# Mutating a minibinder against an Achromobacter SUKH superfamily protein

The target is a SUKH superfamily protein from Achromobacter.

Target sequence: MTSQAQRFLDHLSAHGWTVLRTTPTATPAIAPFEAYGYGAFLATFTELHNADQTRWFLSAADHDGTANSACPWHTLRDISLEAALDDAGRQAVLDFWQQHTPIYMSVAGDYEFLAMERDSGRIVHGIEPEFEDIRVVSPNLGALFEDMIAGRATAAFLA

Starting binder sequence: MTKKERKERLKELWWLLLKADRFKGIDPDDADLFEELFMAAADDIDNDDLFEALEEEAEEVQEQVEEIERERER

Here is the predicted structure of the unmutated complex.
């Protein structure tokens, strides 16, 4: 994962993304997802976003709650719970975020995210206004990086 | 606007607040006021004055976002 992540970061850097690399000082607290290479990926950067900052990969600081942000990602779950129509809708939101962690967000056009599924490492895509309309876009993080480098369908998230 | 409709509106405005946090060039006084009004309206969903103030500030933030987007497309 680490060398594959560096190749992905090289690709993004060559395509105008801001890439701030680091040797990590601490492992992020995303334990359920570490087995799928997410911990190793988060260890390679502190900032990873496109030139205008409207598309970004979430950092270890975003996950640890140490990023200086007006909109921590966990508030998306909280506001979705408040907007749910009934108890079944609320339970679906809870079940979804218990089974996924976000890895990427975009406000460049539609409001979108990519998330990793806990028990499989699959990558899913969600989009507002019906962000619960989830579809699998990659079997794992490594395959996602290779598809994006190769300019396949998921490379659209890098525009 | 019903309570349920206001909650759905807050979900939309949360994404705008996230966008305002990401975009360079948003007036920091407007970004701060928008966040403050968002939090206040979320805590007091039935307060018509807070929701009206929130919508007015959201329009201002949205205008700034659109101006930045136009400049980036030049």
């Amino acid at each position: 994962m680490t060398s594959q992540a560096q190749r992905f970061l090289d690709h993004l850097s060559a395509h105008g993304w801001t890439v701030l690399r680091t040797t990590p000082t601490a492992t992020p607290a995303i334990a359920p997802f570490e087995a799928y290479g997410y911990g190793a990926f988060l260890a390679t950067f502190t900032e990873l976003h496109n030139a205008d900052q409207t598309r970004w990969f979430l950092s270890a600081a975003d996950h640890d709650g140490t990023a200086n942000s007006a909109c921590p990602w966990h508030t998306l779950r909280d506001i979705s719970l408040e907007a749910a129509l009934d108890d079944a809708g609320r339970q679906a939101v809870l079940d979804f975020w218990q089974q996924h962690t976000p890895i990427y967000m975009s406000v460049a056009g539609d409001y979108e995210f990519l998330a990793m599924e806990r028990d499989s490492g699959r990558i899913v895509h969600g989009i507002e206004p019906e962000f619960e309309d989830i579809r699998v876009v990659s079997p794992n993080l490594g395959a996602l990086f290779e598809d994006m480098i190769a300019g396949r369908a998921t490379a659209a998230f890098l525009a | 606007m019903t309570k349920k409709e206001r909650k759905e509106r807050l979900k939309e405005l949360w994404w705008l607040l996230l966008k305002a946090d990401r975009f360079k060039g948003i007036d920091p006084d407007d970004a701060d006021l928008f966040e403050e009004l968002f939090m206040a309206a979320a805590d007091d969903i039935d307060n018509d004055d807070l929701f009206e103030a929130l919508e007015e500030e959201a329009e201002e933030v949205q205008e700034q976002v659109e101006e930045i987007e136009r400049e980036r497309e030049r």

All structures and binding outcomes here are predictions drawn from a modeled interface, not measurements.

## Candidate 1: W15V + R22W

The starting design is the first template. In its first helix, Trp15 rests against target Leu76, Met105, Val107, Tyr111 and Glu128, while binder Arg22 hydrogen-bonds to the backbone of target Gln53 and touches Trp56 and Val107.

The pair is predicted to diminish binding sharply, so the template stays. No reliable bound arrangement emerges. Losing either the broad indole ring or arginine's hydrogen bond could be responsible.

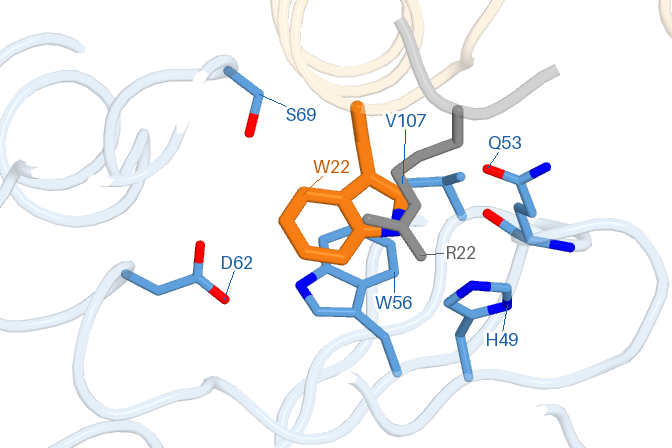
R22W near target Gln53, Trp56 and Val107, with the old side chain gray, the new one orange and target residues blue. In every panel, a dashed line is a polar contact in that particular model; the text goes by what most predictions agree on, which may be fewer bonds.

## Candidate 2: L10T + K11S

Binder Leu10 only grazes target Ile79. Its neighbor Lys11 lies along target Ile79 and Ala83 and forms a salt bridge with Glu128.

These mutations are expected to hurt and are dropped. The binder's placement becomes uncertain. Serine has neither lysine's reach nor its charge, a plausible cause, though Thr10 may contribute.

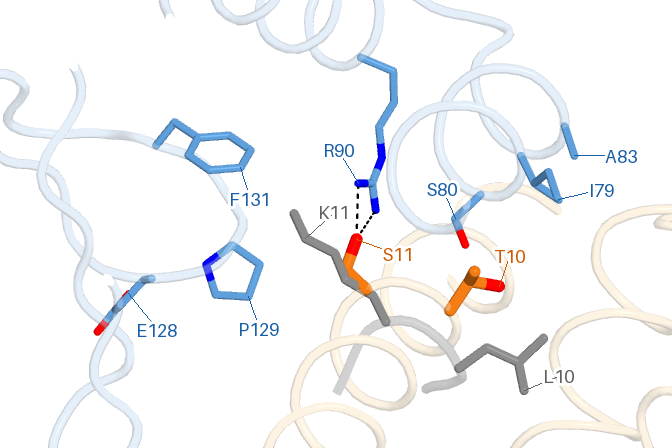
L10T + K11S beside target Ile79, Ala83 and Glu128.

## Candidate 3: K11L

Binder Lys11, which touches target Ile79 and Ala83 and pairs with Glu128, now changes alone.

Leucine is computed to be unfavorable, and lysine remains. The complex is too uncertain to assign contacts. Leucine offers nonpolar surface but cannot form a salt bridge, which suggests that the charged tip matters here.

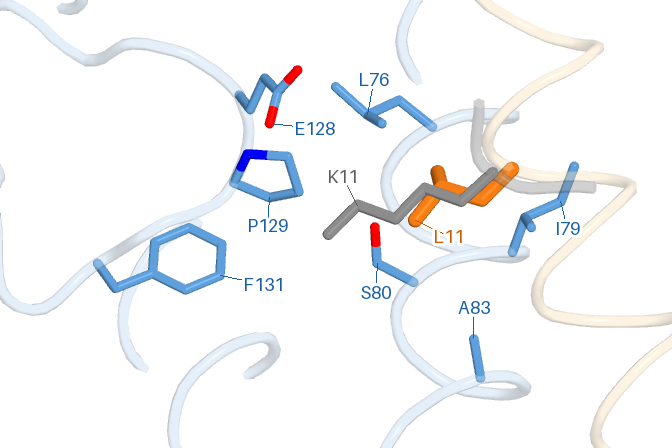
K11L among target Ile79, Ala83 and Glu128.

## Candidate 4: K4E

Near the start of helix 1, binder Lys4 leans on target Leu85 and hydrogen-bonds to its backbone.

The charge reversal is expected to reduce affinity and is set aside. Glu4 hardly reaches the target's Leu85. Binder Lys11 also loses its salt bridge to target Glu128, and binder Leu18 leaves target Cys71. Glutamate cannot donate lysine's hydrogen bond, so in this template the helix may sit less securely.

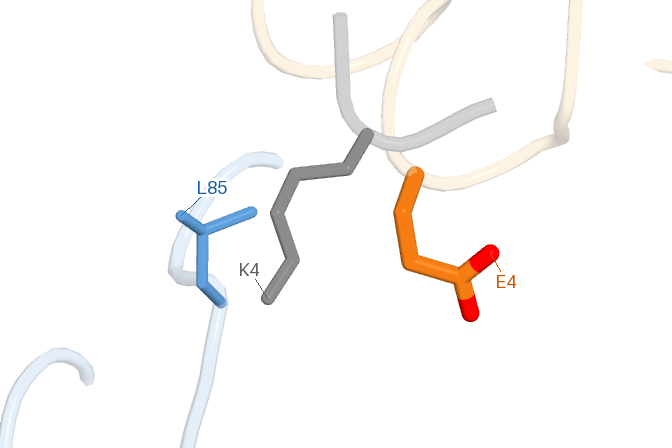
K4E next to target Leu85.

## Candidate 5: K24A + D30A

Binder Lys24, in the loop after helix 1, contacts target Gln53. Binder Asp30, in helix 2, has no lasting contact with the target.

Together the alanines are predicted to diminish binding, and neither is kept. Neither holds a target contact, while binder Lys11 loses its bridge to target Glu128 and binder Arg22 leaves target Val107. The lost loop contact may matter, but an indirect effect of D30A is also possible.

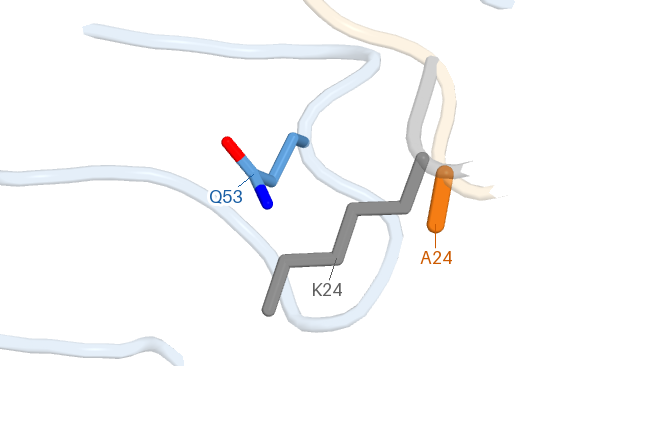
K24A beside target Gln53.

## Candidate 6: L10F + W15A

In helix 1, binder Leu10 sits at the fringe of target Ile79, whereas binder Trp15 covers the target patch around Leu76, Met105, Val107 and Tyr111.

This combination is computed to be highly unfavorable, leaving the template unchanged. The binder finds no convincing position. Shrinking tryptophan to alanine probably leaves the patch uncovered, although the effect of Phe10 cannot be separated out.

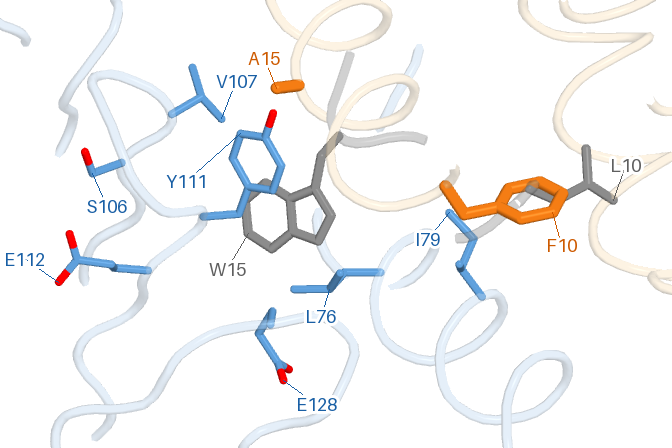
L10F + W15A with target Leu76, Ile79, Val107 and Tyr111.

## Candidate 7: K11Y + L17Y

Binder Lys11 bridges to target Glu128 beside Ile79 and Ala83. Farther along helix 1, binder Leu17 touches target Cys71.

The two tyrosines are expected to hurt badly and are discarded. No dependable contacts can be read. The missing positive charge is one likely cost, and two bulky rings may also crowd the interface.

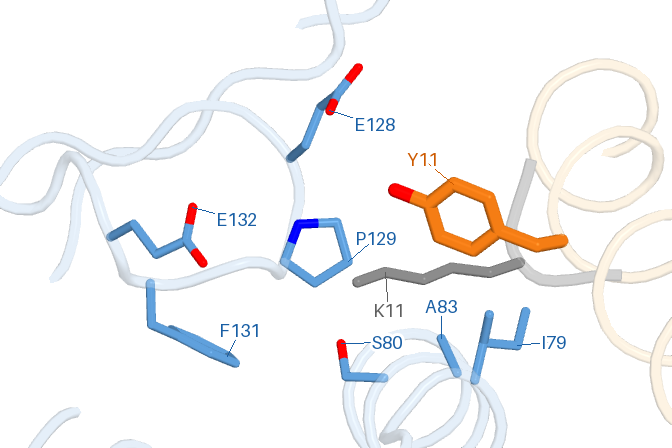
K11Y near target Ile79, Glu128 and Phe131.

## Candidate 8: R22Y

At the end of helix 1, binder Arg22 lies against target Gln53, Trp56 and Val107, donating a hydrogen bond to the Gln53 backbone.

Tyrosine is expected to reduce affinity greatly, so the template keeps arginine. The binding mode is unresolved. An aromatic ring apparently cannot stand in for a flexible chain ending in a charged hydrogen-bond donor.

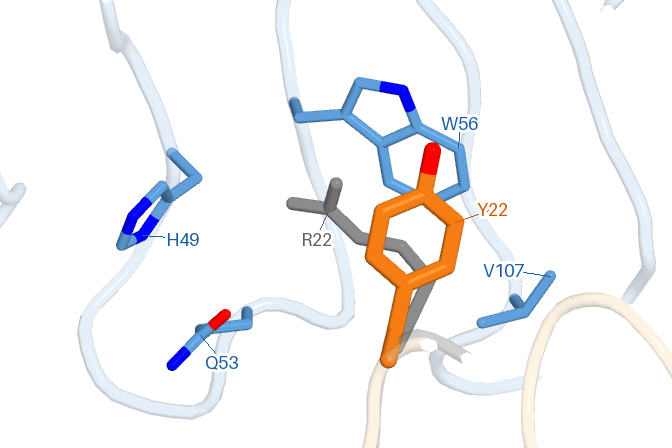
R22Y laid onto the earlier design's pose, near target Gln53, Trp56 and Val107.

## Candidate 9: R22V

The same binder arginine, with its hydrogen bond to target Gln53 and contacts with Trp56 and Val107, becomes a small branched residue.

Valine is predicted to diminish binding severely and is not adopted. The model gives no trustworthy placement. With both tyrosine and valine faring poorly, arginine's combination of reach and polarity seems to be what suits this site.

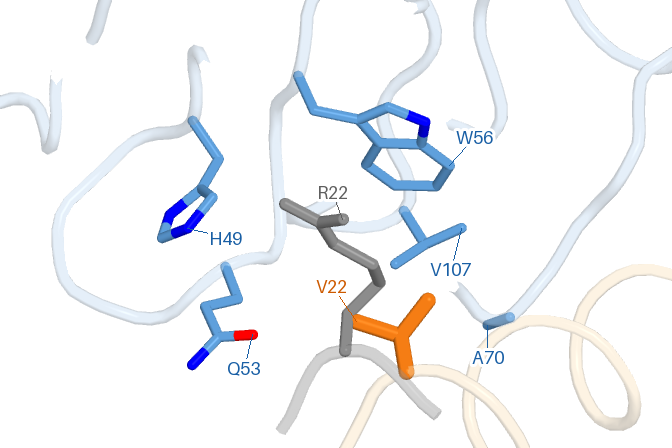
R22V with target Gln53, Trp56 and Val107.

## Candidate 10: K11M + K19Y

Two lysines of binder helix 1 change: Lys11, the partner of target Glu128, and Lys19, which lies across target Val107 and Tyr111.

The double mutation is computed to be strongly unfavorable, and the template stands. No clear bound geometry results. Methionine resembles lysine's stem without its charge, so the salt bridge is again a suspect, but Tyr19 may share the blame.

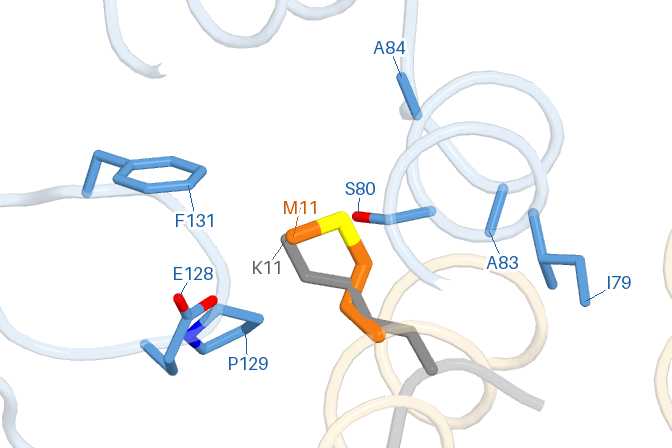
K11M beside target Ile79, Ala83 and Glu128.

## Candidate 11: F23M

Binder Phe23, in the loop just past helix 1, rests on target Thr54.

Methionine is predicted to boost binding, and this candidate becomes the template. Met23 only brushes target Asp52 and Thr54, and binder Arg22 loses contact with target Val107. The contacts do not explain the gain, though a flexible side chain may be easier for the loop to accommodate.

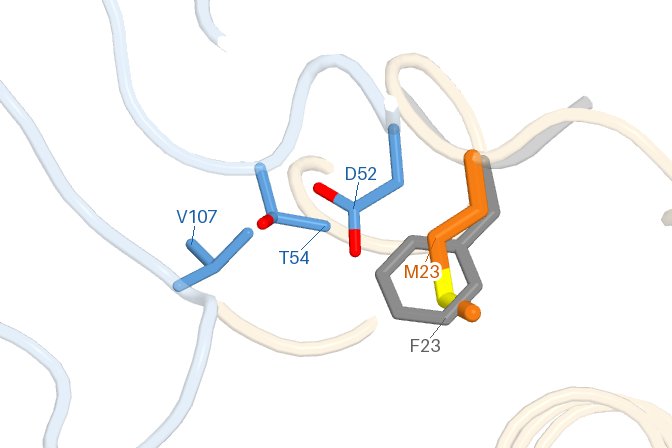
F23M near target Asp52, Thr54 and Val107.

## Candidate 12: K4E + L17N

In the current template, binder Lys4 touches target Leu85 without the earlier hydrogen bond, and binder Leu17 meets target Cys71.

The pair is expected to help, and both mutations join F23M in the template. Glu4 has no persistent target contact, while Asn17 stays against target Cys71. Binder Asp21 gains a hydrogen bond to the backbone of target Ala70, and binder Met23 settles onto target Thr54.

Since K4E alone is predicted to hurt the starting design, either L17N supplies the benefit or Lys4 matters less in this background. No candidate separates these possibilities.

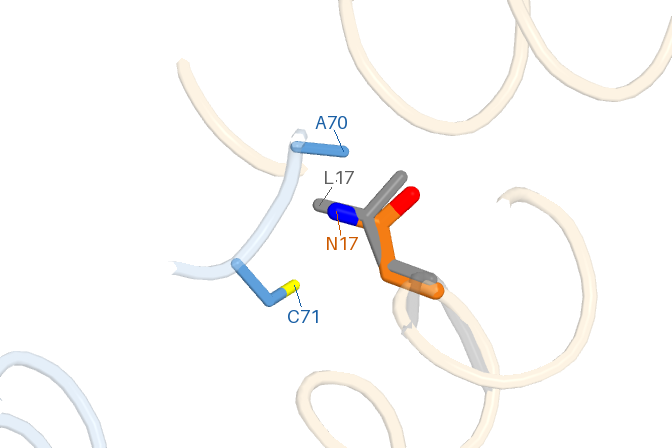
L17N beside target Ala70 and Cys71.

## Candidate 13: L16F

Binder Leu16, in helix 1, makes only glancing contact with target Tyr111.

Phenylalanine is expected to enhance affinity and is carried into the template. Its ring still only skims the target's Tyr111. Elsewhere, binder Lys11 gains a hydrogen bond to the backbone of target Pro129, while binder Asp21 loses its bond to target Ala70. The benefit may be indirect, through a small shift of the helix.

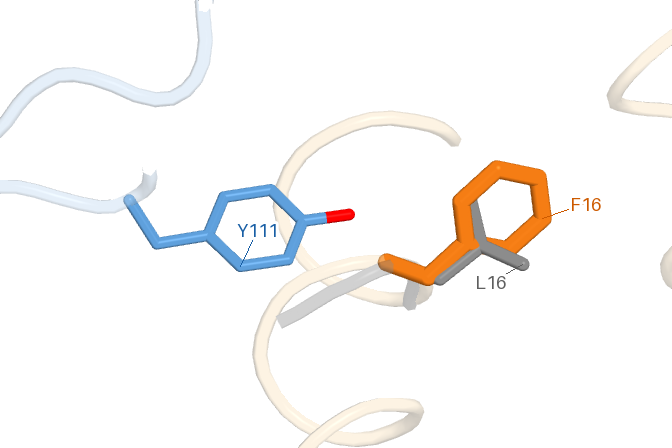
L16F next to target Tyr111.

## Candidate 14: R72S

From helix 3, binder Arg72 contacts target Asp52 and forms a salt bridge with it.

Serine is expected to hurt considerably, so arginine is retained. Ser72 makes no stable target contact. Binder Lys24 leaves target Asp52, and binder Lys11 loses its bond to target Pro129. Binder Trp15 gains a hydrogen bond to target Glu128 and binder Phe38 meets target Cys71, but these apparently cannot replace the charge pair.

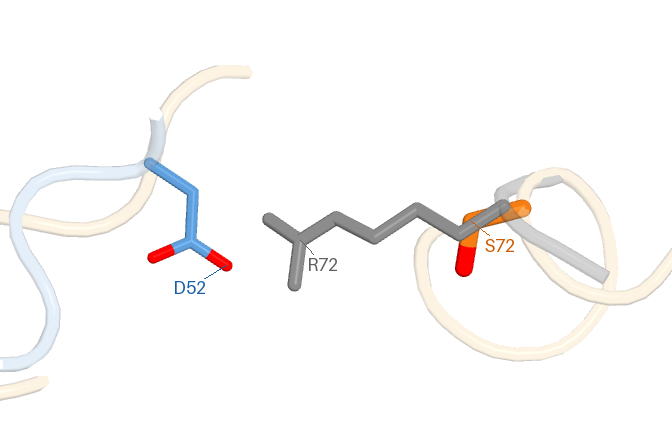
R72S beside target Asp52.

## Candidate 15: K19L

In this template, binder Lys19 of helix 1 both touches target Val107 and hydrogen-bonds to its backbone.

The mutation is computed to be very unfavorable and is left out. The binder has no well-defined position. Leucine's side chain cannot donate a hydrogen bond, suggesting that nonpolar contact alone is insufficient here.

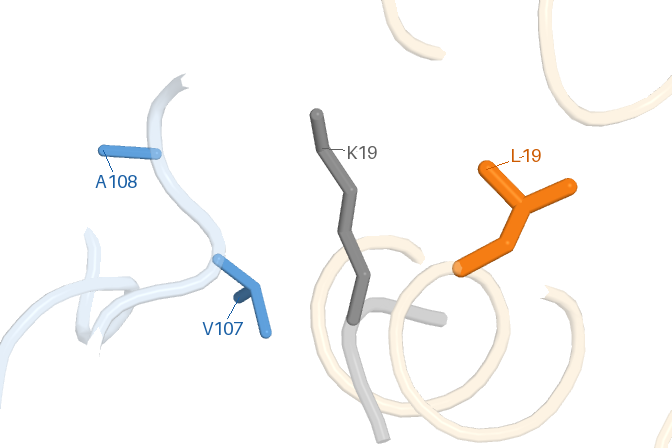
K19L laid onto the earlier design's pose, beside target Val107 and Ala108.

## Candidate 16: K7V

Early in helix 1, binder Lys7 lies against target Glu82.

Valine is predicted to diminish binding markedly, and the template holds. Val7 instead contacts target Ile79 and Ala83, and binder Leu10 and Ala42 also meet that isoleucine. Binder Lys11 loses both of those target residues and its salt bridge to target Glu128. The new nonpolar contacts seem to displace a more valuable interaction.

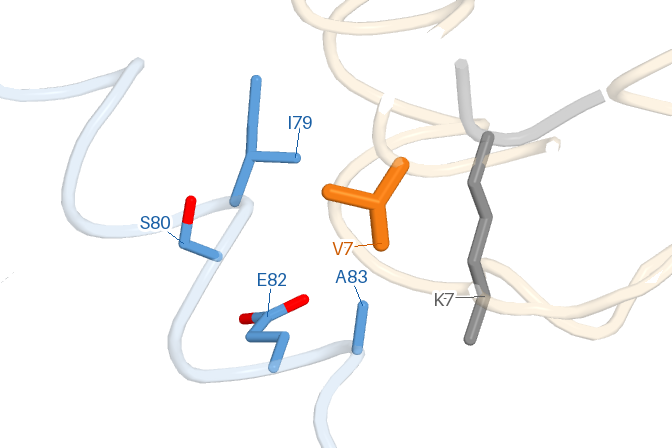
K7V among target Ile79, Glu82 and Ala83.

## Candidate 17: W15V

Binder Trp15, still spanning target Leu76, Met105, Val107, Tyr111 and Glu128, is mutated on its own.

A large reduction in affinity is expected, so tryptophan stays. No credible complex forms in the model. Valine is probably too small to cover this patch, and the mutation needs no accompanying R22W to be costly.

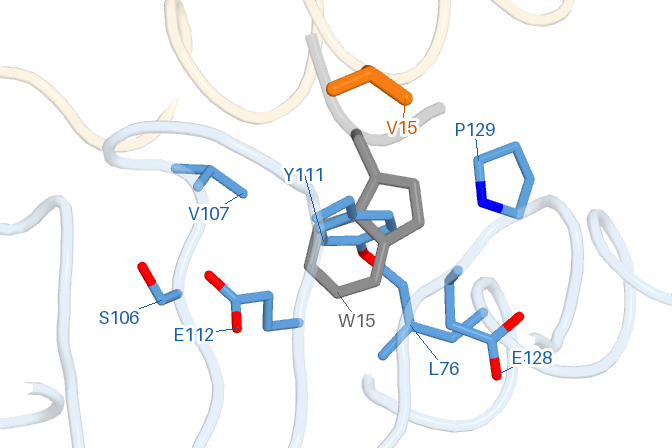
W15V near target Leu76, Val107, Tyr111 and Glu128.

## Candidate 18: W15R

Arginine replaces binder Trp15 on the largely nonpolar target patch of Leu76, Met105, Val107 and Tyr111, bordered by Glu128.

This change is computed to be strongly unfavorable and is rejected. The bound arrangement is again uncertain. Although arginine could in principle pair with target Glu128, length and charge appear to be poor substitutes for the broad indole surface.

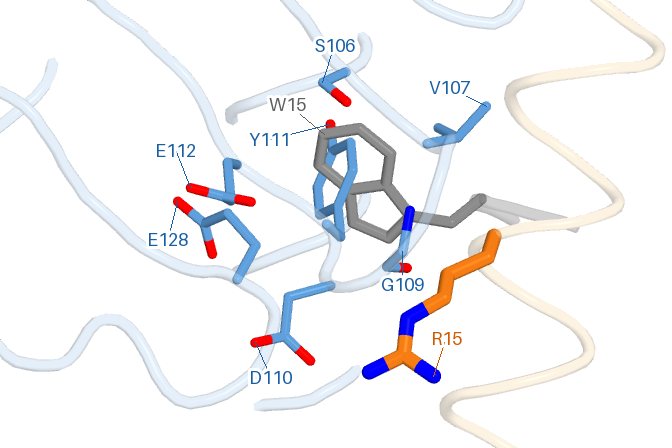
W15R with target Val107, Tyr111 and Glu128.

## The resulting design

The best design is candidate 13, carrying K4E + L16F + L17N + F23M. Together these mutations are predicted to boost binding greatly over the start, and the interface is modeled with confidence.

Final binder sequence: MTKEERKERLKELWWFNLKADRMKGIDPDDADLFEELFMAAADDIDNDDLFEALEEEAEEVQEQVEEIERERER

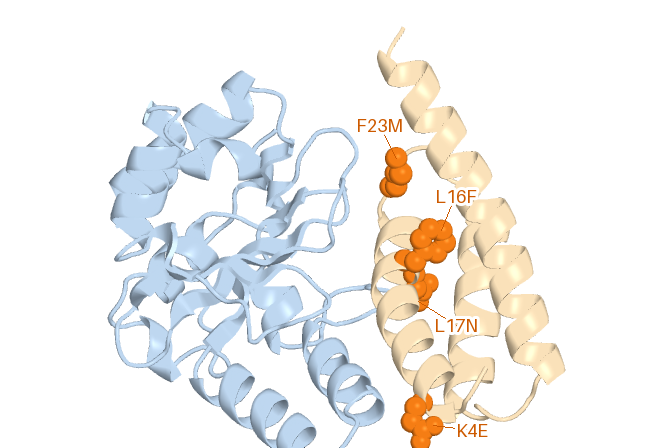
The whole final complex, with the target pale blue, the binder pale orange and side chains that differ from the start as orange spheres.

## What this target wants from a binder

The predictions favor a helix with a large nonpolar center. Binder Trp15 covers the target patch around Leu76, Met105, Val107 and Tyr111. Binder Trp14 contacts target Cys71, Trp73, Thr75, Leu76 and Ile79, and binder Leu18 meets target Trp56 and Cys71. Neither Trp14 nor Leu18 is mutated, so their importance is inferred from contacts alone.

Around that center, the predictions favor long, positively charged side chains. Binder Lys11 and Arg72 pair with target Glu128 and Asp52, respectively, and binder Lys7 lies against target Glu82. Binder Lys11, Lys19 and Arg22 hydrogen-bond to the target backbone at Pro129, Val107 and Gln53, in that order.

The predicted gains come at the binder's margins, from methionine at 23, phenylalanine at 16, and asparagine at 17 together with glutamate at 4. The predictions argue against replacing Trp15 with a small or charged residue, and against trading the basic residues at 7, 11, 19, 22 and 72 for short, nonpolar or aromatic ones, even when new contacts appear in return.